Client: What are the target and the starting design?

Consultant: The target is 6-pyruvoyl tetrahydropterin synthase from Methanomassiliicoccales: MTLFETGLSMTMRSRHYLPQGTSFEREEHFHDYTVEAIVRGSQVDESGYLIDITALRRALGSVLERYRGNVLNDLPEFSSRSPTMENLAVEIWRGVSQALGDARGRTLTIRIWEDESAWACFEDEMR

The starting design is an 85-residue minibinder: GTKTLNAFVEPEKDKETGEEYASIEVRTPGGKPLYKEEVPIEFKNDKAVQLRLEVPDNATDEEIQAAAKKLADEALKEFEKLQNQ

This is the structural model for those sequences.
Amino acid sequence: MTLFETGLSMTMRSRHYLPQGTSFEREEHFHDYTVEAIVRGSQVDESGYLIDITALRRALGSVLERYRGNVLNDLPEFSSRSPTMENLAVEIWRGVSQALGDARGRTLTIRIWEDESAWACFEDEMR
Amino acid sequence: GTKTLNAFVEPEKDKETGEEYASIEVRTPGGKPLYKEEVPIEFKNDKAVQLRLEVPDNATDEEIQAAAKKLADEALKEFEKLQNQ
Repeated sequence: MTLFETGLSMTMRSRHYLPQGTSFEREEHFHDYTVEAIVRGSQVDESGYLIDITALRRALGSVLERYRGNVLNDLPEFSSRSPTMENLAVEIWRGVSQALGDARGRTLTIRIWEDESAWACFEDEMR
Repeated sequence: GTKTLNAFVEPEKDKETGEEYASIEVRTPGGKPLYKEEVPIEFKNDKAVQLRLEVPDNATDEEIQAAAKKLADEALKEFEKLQNQ
């Protein structure tokens, strides 16, 4: 089965604290996150594109600007949920999916690296 | 007990002049900044530094400020090392 994928990554420095973590994690600290956005699908258009990469770049960049340089805990989407890598991945996924608009039948993966080795991922079909 | 001081040193660039500087901040968790400084410095990468230090809960304001200044100096030294890599 042929499955095309198109993706890109961007970096984002952001601060958070995790009330349920260890002493270090409970205190405000930053990560230099690397955020990957990957779109998958079985079909490309007449010109051979799975998705407009310029649109994907704009969508991810716009979403990350909301978080860059902020303490994530202060943002309303994290008022009832700790800004873990997992929860951040979900929120970025929602923002990118919404910004891309009509992408029915394609899957979006958001993978977030908090350093060179540790990552979390959220993936779902876009509407 | 103890309470924690957190130092942050981040590369910044003035939007109007293009001047590069290190933005230095020391604070307690959830609290106001205890120390803030901007130091002109050319940087070669976007790396930043964060350090922490525990101080006794019974430390005086003077002792806390001295600790914050020392921590800021240490963080800036580390930042400068990262710029020379």

Client: Where do they meet?

Consultant: The target offers Arg13, Arg15, His29 and Phe30 on strands, Tyr17, Glu27 and Glu28 in loops, and Phe24 in a helix. The binder faces them with its first, second and fourth strands and nearby loops. All structures and binding effects here are computed estimates, untested by experiment.

Client: What does F8W/R52H do to that starting baseline?

Consultant: It is predicted to impair binding. The binder's Phe8, on strand one, lies against target Arg15, Glu28 and Phe30, while its Arg52, on strand four, touches target Phe24 and forms a salt bridge with Glu27. The variant has no reliable placement. Tryptophan's bulk or histidine's shorter reach and weaker charge could be responsible.

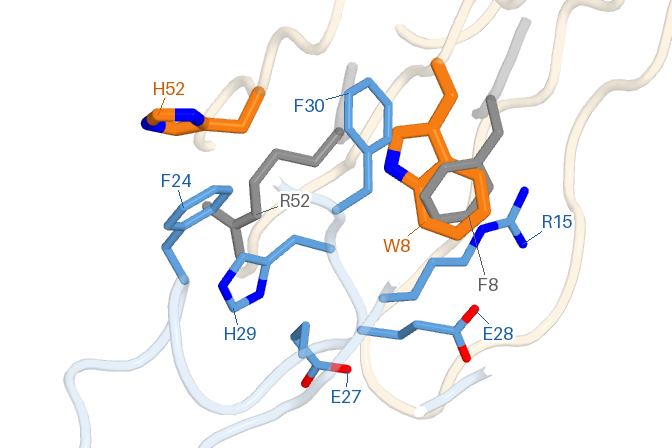
F8W/R52H near target Arg15, Phe24, Glu27 and Phe30, with old side chains gray, new ones orange and target residues blue. These views use one predicted model apiece and draw its polar contacts as dashes; the discussion ignores those that don't recur across predictions.

Client: And F8Y/V49M?

Consultant: The calculation strongly disfavors it. Tyrosine adds a hydroxyl to the binder's Phe8 ring, and methionine lengthens its Val49, which only grazes target Phe30 from strand four. With no dependable model of the complex, I can't separate their effects.

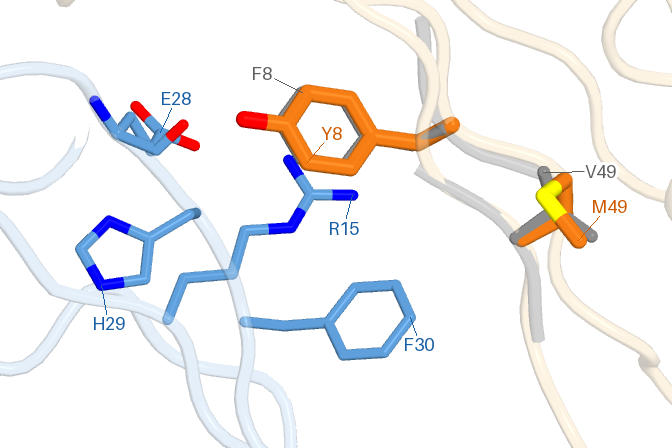
F8Y/V49M, laid onto the earlier design's pose, near target Arg15, Glu28, His29 and Phe30.

Client: How does the loop pair D46G/A48E fare?

Consultant: It is a poorer predicted binder. Binder Asp46 hydrogen-bonds through its backbone to target Arg13, and binder Ala48 nestles against Arg13 and Phe30. The variant's position is uncertain. Glycine may loosen the loop, or glutamate may not fit where a methyl group does.

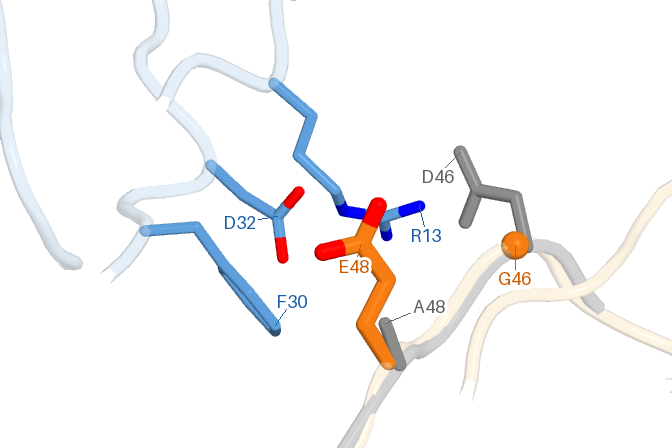
D46G/A48E, laid onto the earlier design's pose, near target Arg13, Phe30 and Asp32.

Client: What about N6I, on strand one?

Consultant: The predicted effect is neutral. The binder's Asn6 only brushes target Glu27 and Glu28, whereas isoleucine rests against Glu27. That added nonpolar contact with an acidic residue apparently counts for little, and the baseline stays.

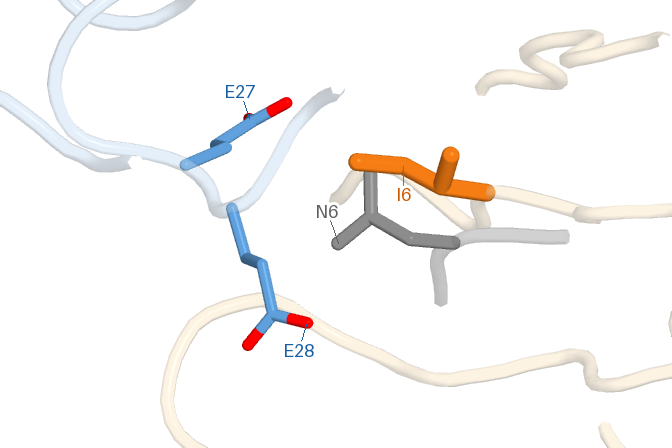
N6I beside target Glu27 and Glu28.

Client: What happens with F8Y/D46S?

Consultant: It is predicted to diminish binding sharply, and no trustworthy arrangement emerges. Serine retains the backbone that binder Asp46 offers target Arg13, but drops the negative charge. Tyrosine again replaces binder Phe8, which makes its hydroxyl a suspect, though the accompanying edit prevents a verdict.

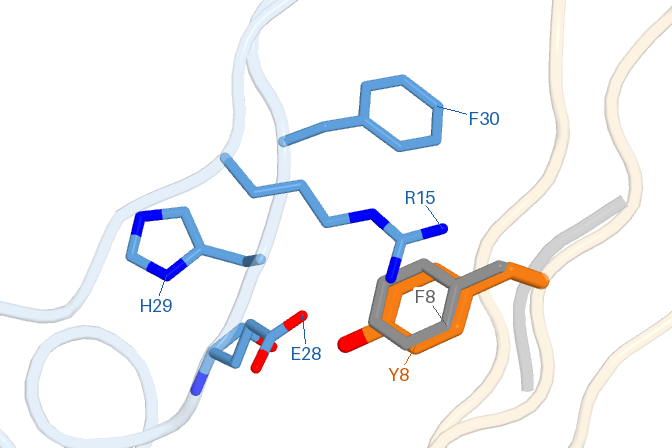
F8Y, laid onto the earlier design's pose, near target Arg15, Glu28, His29 and Phe30.

Client: And P29S, in the loop after strand two?

Consultant: This is predicted to boost binding greatly, and it becomes the baseline. The binder's Pro29 simply leans on target Glu27. Serine touches target Tyr17 and Glu28, and hydrogen-bonds to Glu27 and the Glu28 backbone. Proline has neither a hydroxyl nor a backbone NH, so serine's ability to donate hydrogen bonds plausibly suits this acidic loop.

Other contacts shift too. Binder Phe8 now reaches target His29, and binder Arg52 trades its Glu27 salt bridge for hydrogen bonds to the backbones of target Phe24 and Glu27. Binder Thr4 loses its hydrogen bond to Glu27.

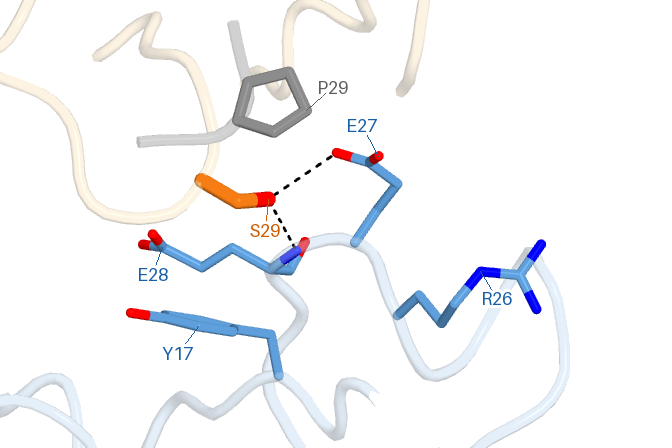
P29S among target Tyr17, Arg26, Glu27 and Glu28.

Client: With serine in place, what does P11N/A48G do?

Consultant: The calculation disfavors it. Binder Pro11, on strand one, hardly meets target Arg13; asparagine hydrogen-bonds to it, and binder Glu10 gains a salt bridge there too. Glycine at 48, however, gives up most of alanine's contact with target Arg13 and Phe30. Losing that methyl, or proline's rigidity, may outweigh the polar gains.

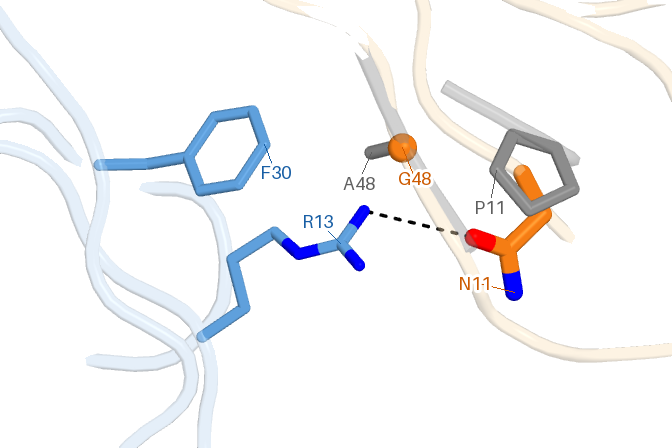
P11N/A48G near target Arg13 and Phe30.

Client: How about E10R?

Consultant: The predicted effect is strongly negative. The binder's Glu10, on strand one, forms a salt bridge with target Arg15. The variant can't be placed reliably, but putting a positive charge near target Arg13 and Arg15 probably turns attraction into repulsion.

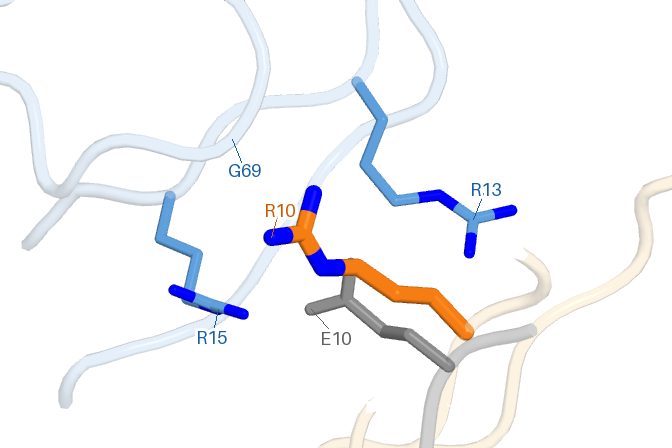
E10R near target Arg13, Arg15 and Gly69.

Client: What comes of A48I?

Consultant: It is a much poorer predicted binder, with no well-defined complex. Binder Ala48 already touches target Arg13 and Phe30, so branched isoleucine probably crowds them. The glutamate and glycine variants also fit a space sized for a methyl, although both carry other edits.

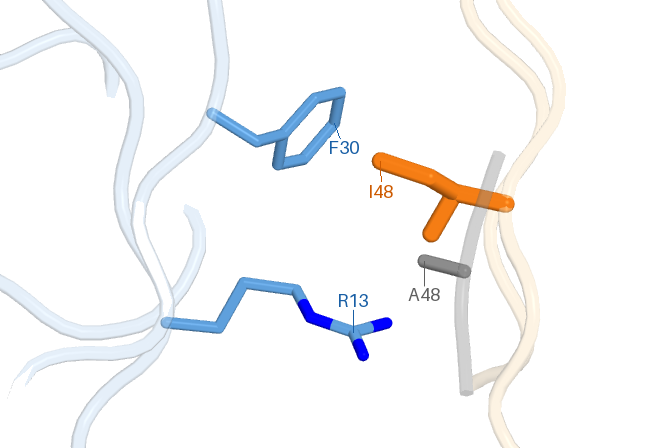
A48I beside target Arg13 and Phe30.

Client: And E25Q/V49M?

Consultant: That pair is predicted to impair binding. Binder Glu25, on strand two, makes a salt bridge with target Arg15, which neutral glutamine scarcely contacts. Methionine at 49 remains as marginal to target Phe30 as valine. The lost charge pair is the likelier cause, though it isn't isolated.

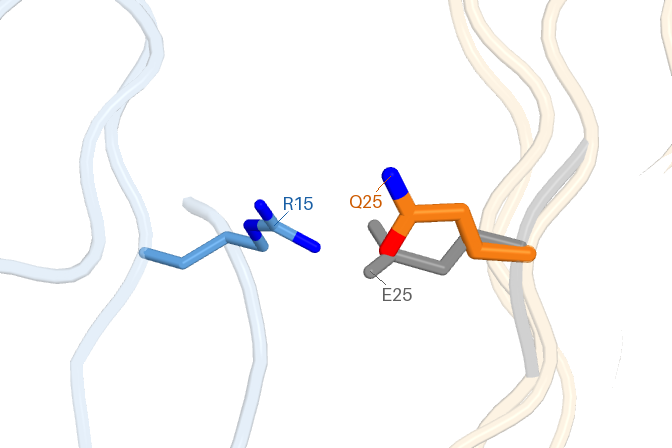
E25Q beside target Arg15.

Client: What does F8N do?

Consultant: It is heavily disfavored by the calculation. The binder's Phe8 spans target Arg15, Glu28, His29 and Phe30. The variant finds no convincing position, and small, polar asparagine presumably can't replace that broad aromatic surface.

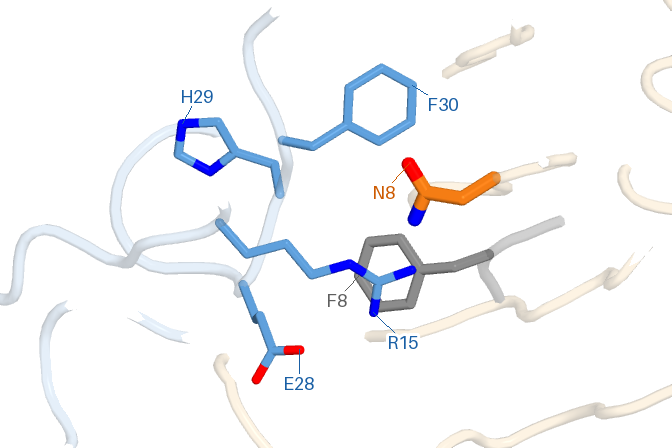
F8N near target Arg15, Glu28, His29 and Phe30.

Client: What about F8Y/V49F?

Consultant: The predicted effect is large and negative, and the binding geometry is unresolved. Binder Val49, at the fringe of target Phe30, becomes a bulky ring, while Phe8 gains a hydroxyl. Tyrosine has now fared badly with different companions, suggesting that the hydroxyl fits poorly, though it never appears alone.

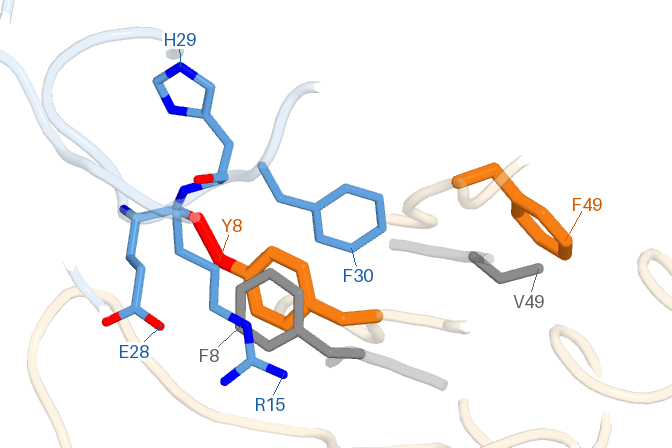
F8Y/V49F near target Arg15, Glu28, His29 and Phe30.

Client: How does R27D/V49W compare with the baseline?

Consultant: It is a far poorer predicted binder. Binder Arg27, on strand two, forms a salt bridge with target Glu28 but sits close to the like-charged Arg15. Aspartate could relieve that repulsion while creating another with Glu28. Tryptophan also adds considerable bulk at 49, and without a credible complex either edit could be at fault.

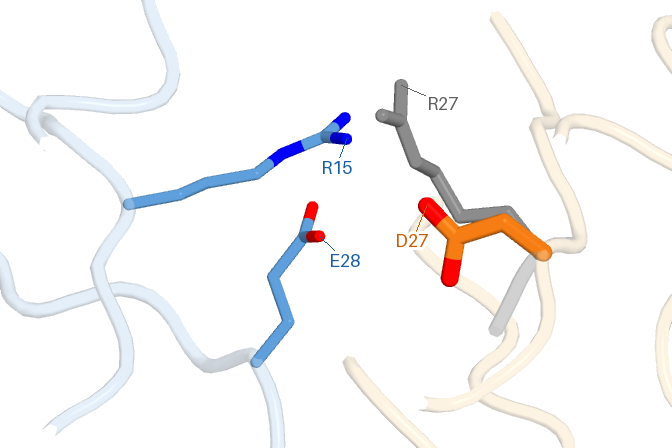
R27D, laid onto the earlier design's pose, near target Arg15 and Glu28.

Client: And Q50Y, on strand four?

Consultant: It is predicted to diminish binding severely. The binder's Gln50 lies along target His29 and Phe30 and hydrogen-bonds to the Phe30 backbone. Tyrosine yields no dependable placement; its rigid ring probably can't reproduce the fit or hydrogen bond of the slender amide.

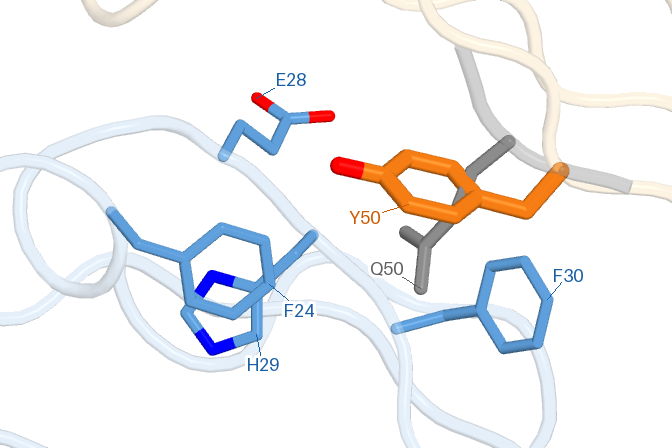
Q50Y near target Phe24, Glu28, His29 and Phe30.

Client: What happens with E10P/G30E?

Consultant: The calculation strongly disfavors it and leaves the binder's position in doubt. Proline removes binder Glu10's salt bridge to target Arg15 and may distort the strand. Binder Gly30, in a loop, skims target Tyr17 and Glu28, so glutamate there could add crowding and repulsion. Both are plausible contributors.

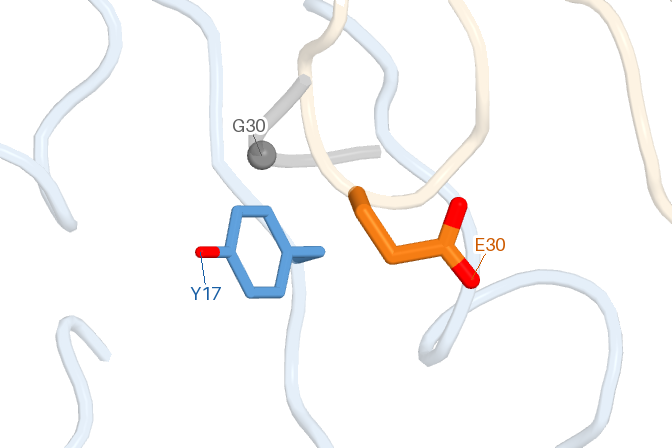
G30E, laid onto the earlier design's pose, near target Tyr17.

Client: How about R52E?

Consultant: The predicted effect is negative. Binder Arg52 rests against target Phe24 and Glu27 and hydrogen-bonds to their backbones. Glutamate keeps only a faint contact with Glu27. It is shorter, can't donate those bonds and shares Glu27's charge, all of which likely matter.

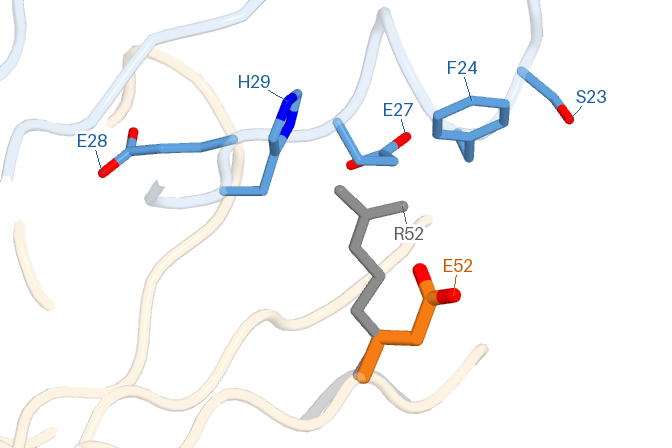
R52E near target Ser23, Phe24, Glu27, Glu28 and His29.

Client: And R27V/D46Y?

Consultant: It is predicted to impair binding greatly. Valine can't maintain binder Arg27's salt bridge to target Glu28, and tyrosine puts a large ring where binder Asp46's backbone meets target Arg13. No reliable complex shows which matters more.

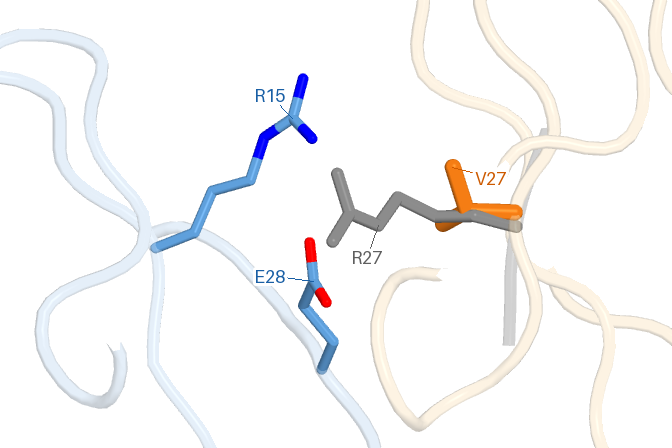
R27V, laid onto the earlier design's pose, near target Arg15 and Glu28.

Client: What does T28E/L34Y do?

Consultant: It is predicted to improve binding, and both edits join the baseline. The binder's loop position 28 only grazes target Glu28, whether it holds threonine or glutamate. Its position 34, on strand three, makes no lasting target contact as leucine or tyrosine. These contacts don't explain the gain, and neither edit can be credited alone.

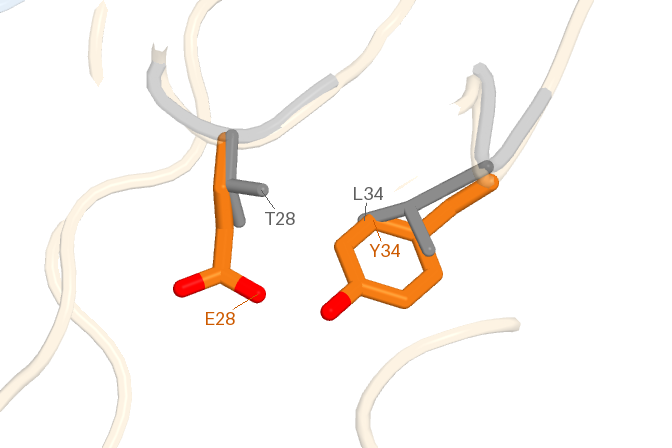
T28E/L34Y, with no target residue close enough to be drawn.

Client: Which design comes out best overall?

Consultant: The one carrying T28E/P29S/L34Y, a far better predicted binder than the start, with a confidently modeled interface: GTKTLNAFVEPEKDKETGEEYASIEVRESGGKPYYKEEVPIEFKNDKAVQLRLEVPDNATDEEIQAAAKKLADEALKEFEKLQNQ

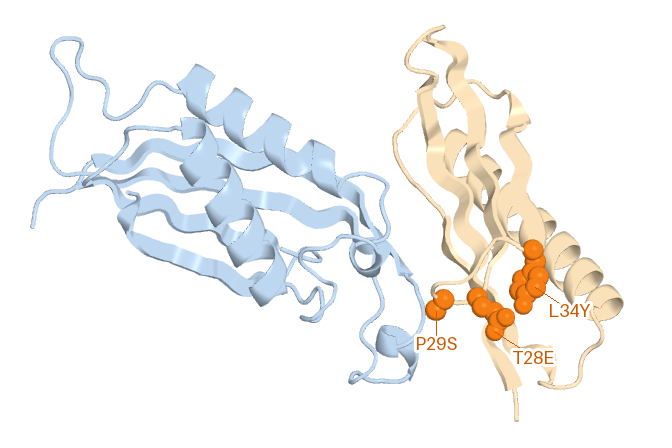
The whole final complex, with the target pale blue, the binder pale orange and side chains that differ from the start as orange spheres.

Client: So what does this target want from a binder?

Consultant: The predictions favor an aromatic center with matched polar contacts around it. At the center is binder Phe8, covering target Arg15, Glu28, His29 and Phe30. Beside it, small Ala48 fits against target Arg13 and Phe30, and Gln50 hydrogen-bonds to the Phe30 backbone.

Target Arg15 is best met by acids, the binder's Glu10 and Glu25, while the backbone of binder Asp46 engages target Arg13. The target's acidic loop suits donors and positive charge: binder Ser29 bonds to Glu27 and the Glu28 backbone, Arg27 pairs with Glu28, and Arg52 reaches the Phe24 and Glu27 backbones. In the best design, binder Gly30 also hydrogen-bonds to target Glu28 through its backbone. Serine at 29 is the clearest single gain.

The predictions argue against reversing the charge at binder positions 10 or 52, adding bulk at 48 or 50, and putting a small polar residue at 8. Larger rings at 8 and replacements at 25, 27, 46 or 49 also look unpromising, although that evidence comes only from paired edits.